# Interface substitutions in a minibinder against a ComF family protein

The target was a ComF family protein from Chromatiales: MTCGACSARPWPFDGVVSAVDLAPSVRELVHRLKYGQDFSVLPLMQETLVDAVRGSPAFVLPDALVPMPLHPAQRRRRGFNQAWLLADGLRRALDRPILKRGVRRVRDTGSLTMQSSRDRRRALKGAFAADTELPRRVAIVDDVLTTGASARALATELRRGGAESVAVWSLARTP

The starting design was a 70-residue minibinder: SKDEENKKIIRALIRLALKIMRAVNTLSAIIDEKFPDEEIAEKLKKKLREEGDKKVKEILEKIKEYERRR

Modelled complex:
Amino acid sequence: MTCGACSARPWPFDGVVSAVDLAPSVRELVHRLKYGQDFSVLPLMQETLVDAVRGSPAFVLPDALVPMPLHPAQRRRRGFNQAWLLADGLRRALDRPILKRGVRRVRDTGSLTMQSSRDRRRALKGAFAADTELPRRVAIVDDVLTTGASARALATELRRGGAESVAVWSLARTP
Amino acid sequence: SKDEENKKIIRALIRLALKIMRAVNTLSAIIDEKFPDEEIAEKLKKKLREEGDKKVKEILEKIKEYERRR
């Protein structure tokens, strides 16, 4: 039996934790890491995310952490993956590995900020690829969660690769 | 040194800003739990987020002041 008002689409996530709501001031802090390369804020962001995850009633200890992948072209331009840096804090705090193989971003989807939600879903179709025999429980890590489109696309591929539980953990999200 | 003292103060201010925004996030969840009327809950959360953002903006301005000091 389905509720027409409350079951339009199933959630592909088994838990969502975001440490802060994205506000103009939080956007400035994230921007300092992302574009100003001010790595002195990184330990504070890591601590904040770790505390939020540990304190969440939705917390389930995963087998592995999956930082939101950058496309190789974006990684060459930027030189680092912010999601990986946040995941490294969680790796140390939870004593759980970052998944090093088995998932990658295979399409450069560019900017999604000016596209409708349908256009974003369409652009992200096939954007990720996952190997088989992934860990049973995984947690996707990202810096900002907006519509969840990237996380949904990645979660779909992780489940196809064998993951049974896919959580999403982010430093910030749009309210 | 003076530069290292300023960096310590800046880090403490950033930590304070993050703690404020964490508190806003936690209190927003409590508001949802205690106020089942969605319209009332959303008004309260909006006000809470606005006050938190205002305080964090003040902290960011203080950080900029310490970044300019020599």

The binder presented two helices to the site. The first covered a hydrophobic surface including target V20, V26, L29 and L44, while the second ran past target P24 and S25 toward the charged E28 and R32.

All structures and binding effects were computed, not measured. Each mutant was made from, and compared with, the best design so far, termed the template. Residues belong to the binder unless assigned to the target.

## Contacts around target S25

The first mutant changed R to L at position 11, D to S at 53 and I to E at 63. D53 had hydrogen-bonded to the backbone and side chain of target S25, whereas the others only grazed the target. Upon these substitutions, the complex was predicted to form far less readily. L11 packed against target S40 and L44, and E63 paired with target R32, but S53 made no lasting contact, a loss that probably outweighed those gains.

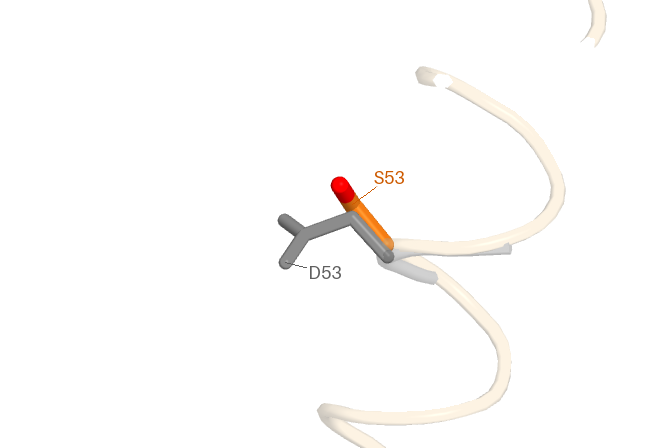
D to S at 53, with the old binder overlaid on the new pose (old side chain gray, new orange; target residues, otherwise blue, are too distant to appear). Each close-up shows one of several predicted models, with close polar atoms joined by dashes; the discussion ignores those that don't recur across predictions.

The next mutant combined R to N at position 15, M to Y at 21 and D to H at 53. R15 had paired with target E47, M21 had rested on target V20 and V26, and D53 had held target S25. This left a much weaker predicted binder. It could not be placed reliably, so contacts offered no explanation.

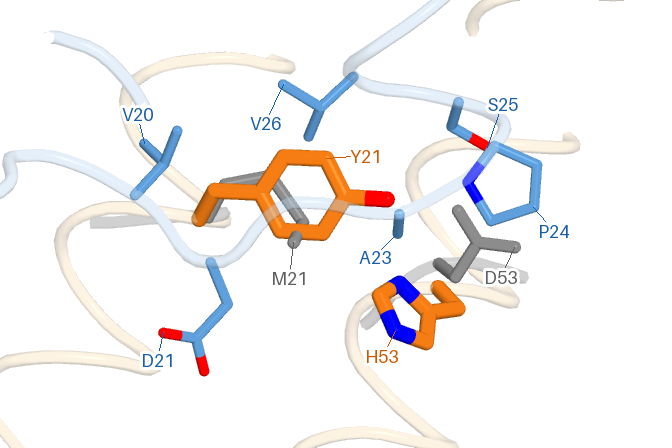
M to Y at 21 and D to H at 53, beside target V20, D21 and A23 to V26.

Another introduced A to V at position 17, N to H at 25 and D to E at 53. A17 had lacked stable contacts, N25 had touched target A19 to D21, and D53 target A23 to S25. The mutant was predicted to stick better and became the template. H25 kept the hydrogen bond to target D21, added one to the target S18 backbone and reached target R173. E53 preserved the bonds to target S25, and V17 brushed target L29. The broader reach of the histidine ring plausibly helped, although no substitution was isolated.

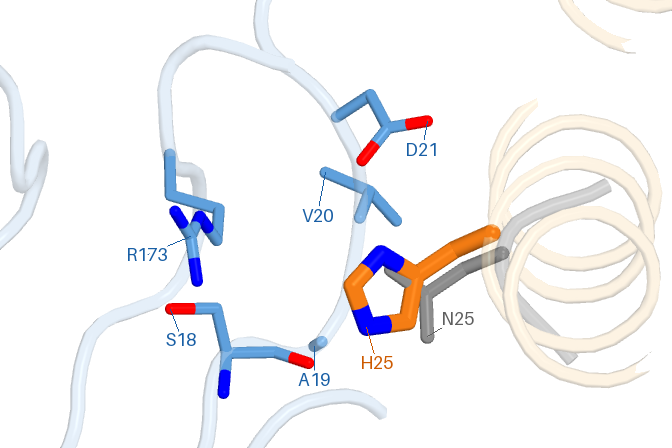
N to H at 25, with target S18 to D21 and R173.

I to W at position 14, R to V at 49 and E to K at 53 followed. I14 had packed against target V41 and L44, R49 against target P175, and E53 against target P24 and S25. The combination sharply reduced predicted affinity. W14 lay instead against target E28, L29 and R32, V49 and K53 disengaged, and K64 lost its salt bridge to target E28. Lysine cannot accept hydrogen bonds as a carboxylate does, which likely contributed.

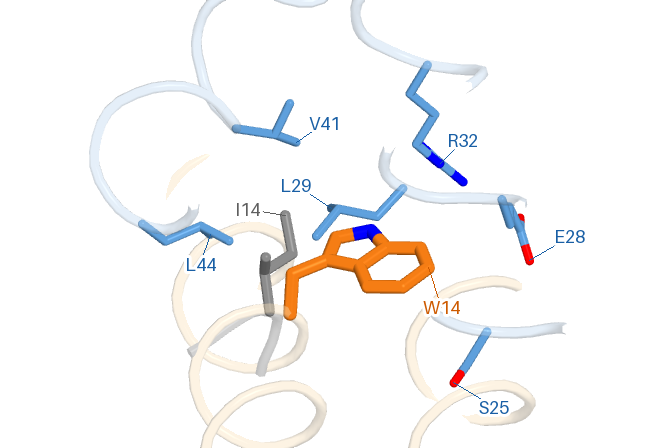
I to W at 14, among target S25, E28, L29, R32, V41 and L44.

## The target segment from S18 to D21

R to Y at position 22 was combined with H to K at 25 and E to D at 67. R22 had bonded to the target A19 backbone, H25 to target S18 and D21, and E67 to target R32. The modelled complex then formed far less readily. No dependable pose emerged, leaving the cause unclear.

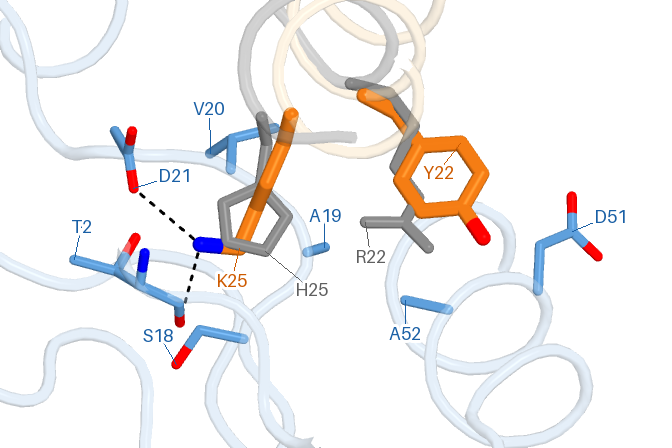
H to K at 25 and R to Y at 22, near target S18 to D21, D51 and A52.

The next mutant carried R to M at position 22, H to Y at 25 and E to I at 53, replacing hydrogen-bond partners of target S18, A19, D21 and S25. It was predicted to be a far weaker binder. Its placement was uncertain, perhaps because so much polar anchoring changed at once.

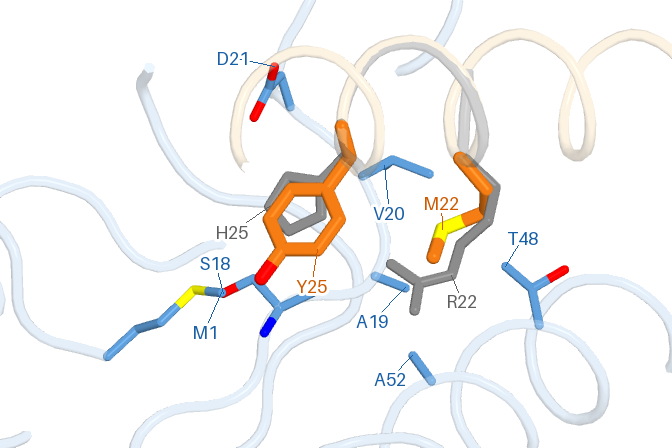
H to Y at 25 and R to M at 22, overlaid on the earlier pose near target S18 to D21, T48 and A52.

R to W at position 22 and H to F at 25 altered only the residues lying along target S18 to D21. This binder was expected to stick much worse than the template. It too lacked a reliable pose. Phenylalanine cannot reproduce the hydrogen bonds of histidine, and tryptophan may have crowded the segment.

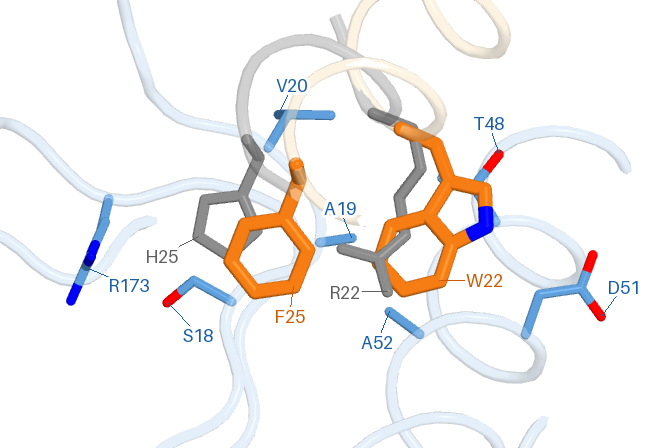
R to W at 22 and H to F at 25, near target S18 to V20, T48, A52 and R173.

V to A at position 17 and E to D at 53 restored starting residues near target L29 and S25, while H to K at 25 replaced the ring touching target S18 to D21 and R173. The complex was predicted to form less readily. K25 made a salt bridge with target D21 but lost the bond to the target S18 backbone and the contact with target R173. D53 no longer packed against target P24 and S25, so either change could have mattered.

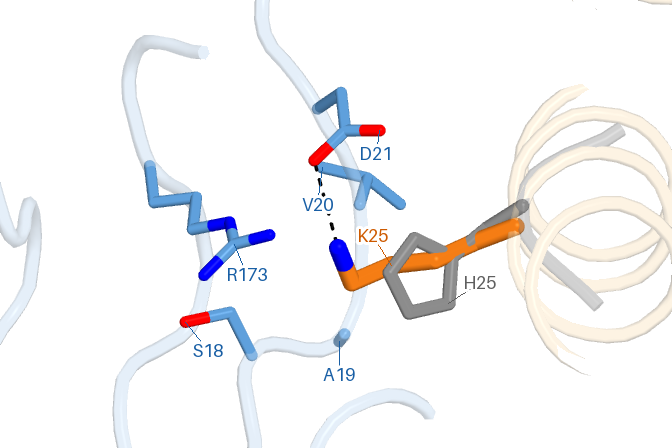
H to K at 25, with target S18 to D21 and R173.

H to K at position 25, facing the same segment, was then paired with E to D at 67, the partner of target R32. The result was a weaker predicted binder. D67 kept its salt bridge, while K25 again paired with target D21 without bonding to target S18, suggesting that charge did not replace the fit of histidine. The earlier mutant that also carried Y22 had fared worse still, implicating that tyrosine.

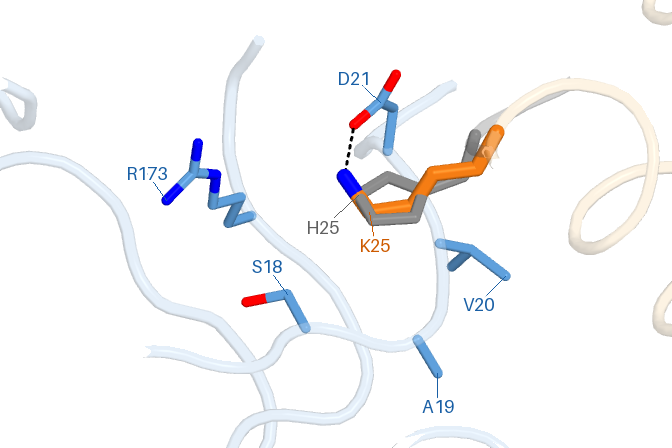
H to K at 25, beside target S18, A19, V20, D21 and R173.

## The edges of the interface

R to L at position 11 and R to W at 49 replaced arginines that had grazed target L44 and packed against target P175, respectively. The mutant was predicted to stick worse than the template. L11 met target S40, and W49 lay on target D21 and A23. E53 lost its bond to the target S25 backbone, so the large ring may have disturbed this nearby anchor.

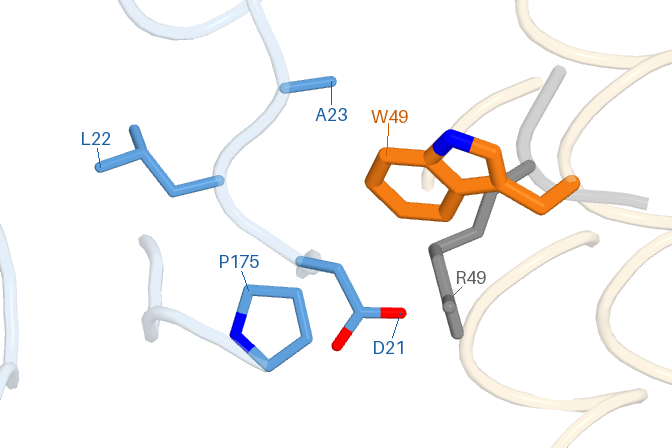
R to W at 49, with target D21, L22, A23 and P175.

Another mutant changed R to W at position 15, R to P at 49 and E to R at 67, residues that had engaged target E47, P175 and R32, respectively. Predicted affinity fell steeply. W15 still touched target L44 but could not pair with target E47, and R67 gained target D38 at the price of lying near the like-charged target R32. Proline may also have distorted the second helix.

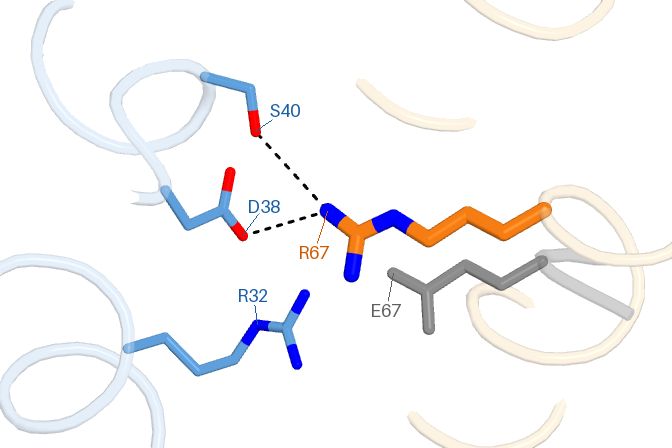
E to R at 67, with target R32, D38 and S40.

I to E at position 9 and K to Q at 57 altered residues without persistent target contacts. Upon these substitutions, the modelled complex formed more readily, and the mutant became the template. E9 remained off the interface and Q57 only brushed target P24 and S25, so contacts did not explain the gain.

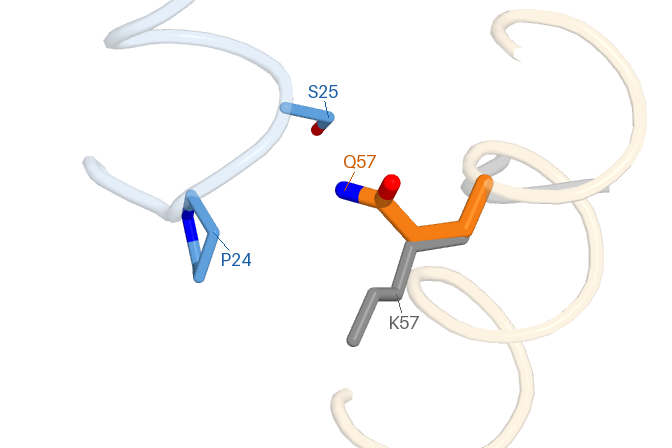
K to Q at 57, near target P24 and S25.

Next came E to L at position 42, V to L at 56 and I to M at 63. E42 had made no steady contact, V56 had rested on target S25, and I63 had grazed target R32. These left a far weaker predicted binder. The contacts were essentially unchanged and gave no reason for the drop.

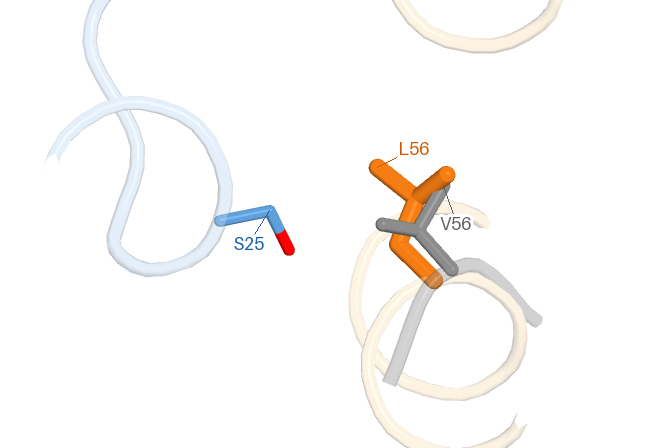
V to L at 56, beside target S25.

## The hydrophobic centre and its neighbours

M to N at position 21 and E to D at 67 changed the residue on target V20 and V26 and the partner of target R32. The mutant was predicted to stick about as well as the template, which was retained. N21 kept the packing and added a hydrogen bond to target S25, perhaps offsetting its lower hydrophobicity, while D67 preserved the salt bridge.

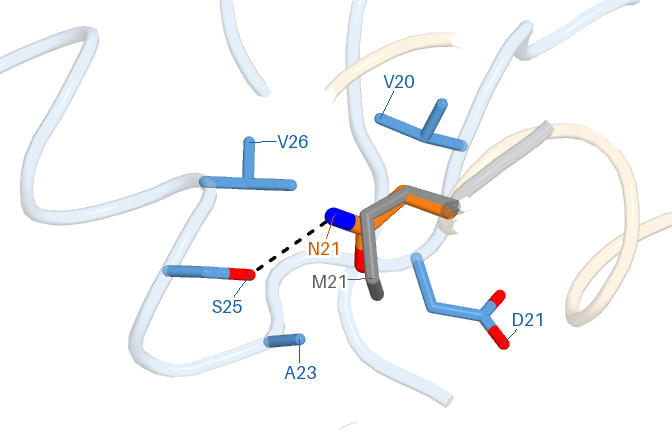
M to N at 21, among target V20, D21, A23, S25 and V26.

V to Q at position 17, L to N at 18 and R to Y at 22 were tested together. V17 had brushed target L29, L18 had packed against target L29 and L44, and R22 against target A19, T48 and A52. The set greatly reduced computed affinity. No trustworthy pose was found, but polar amides would plausibly suit these target leucines poorly, and Y22 was already suspect.

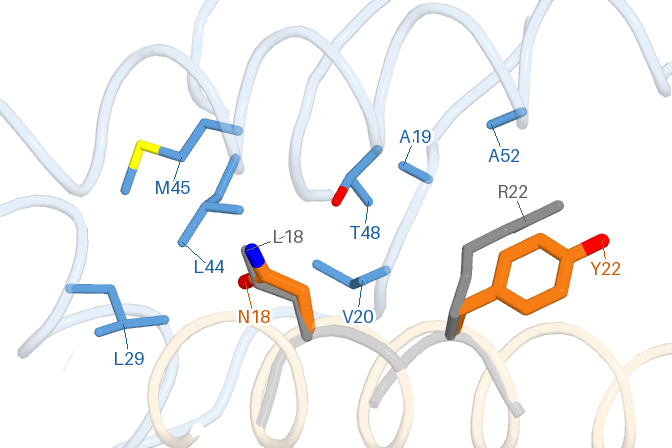
R to Y at 22 and L to N at 18, overlaid on the earlier pose near target A19, L29, L44 and T48.

L to K at position 18, M to W at 21 and E to D at 67 changed the residues covering target L29, L44, V20 and V26, plus the partner of target R32. The complex was predicted to form far less readily. Its geometry was unresolved, though a buried charge or an oversized ring could have been responsible.

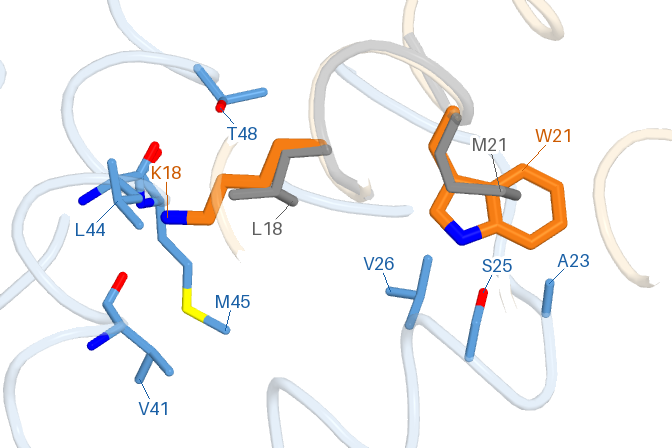
L to K at 18 and M to W at 21, overlaid on the earlier pose near target S25, V26, L44 and M45.

R to A at position 22 was combined with I to V at 63 and K to R at 64. R22 had bonded to the target A19 backbone, I63 had grazed target R32, and K64 had paired with target E28. This gave a stronger predicted binder, which became the template. A22 and V63 touched the target only lightly, R64 kept the salt bridge, and R11 and I14 gained packing on target L44 and L29, respectively. The R22 hydrogen bond was thus dispensable here. Alanine may have let the helix settle better, but the credit could not be apportioned.

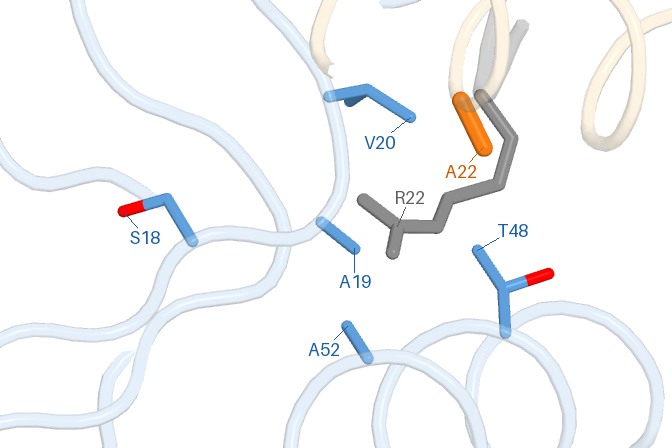
R to A at 22, near target S18 to V20, T48 and A52.

## The complete interface

This last mutant was the best overall and was predicted to bind far better than the starting design. It carried the new residues E9, V17, A22, H25, E53, Q57, V63 and R64: SKDEENKKEIRALIRLVLKIMAAVHTLSAIIDEKFPDEEIAEKLKKKLREEGEKKVQEILEKVREYERRR

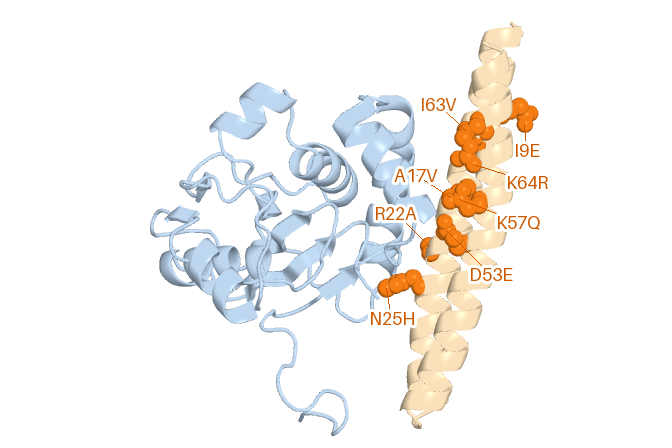
The final complex, with the target pale blue, the binder pale orange and side chains differing from the start as orange spheres.

The predictions favored a hydrophobic centre, with aliphatic I14 and L18 on target L29 and L44, and methionine or the polar but compact asparagine at 21 on target V20 and V26. Beside it, they favored histidine at 25, bonding to target S18 and D21, and a carboxylate at 53, glutamate in the best design, holding target S25. Complementary charges lined the rim, where R15, R49, R64 and an acid at 67 faced target E47, D21, E28 and R32, respectively. Alanine sufficed at 22.

The predictions disfavored aromatic residues at 21 or 22, polar residues at 18, replacement of H25 or R49, and loss of the acid at 53. Because every mutant combined substitutions, these preferences remain inferences about individual positions.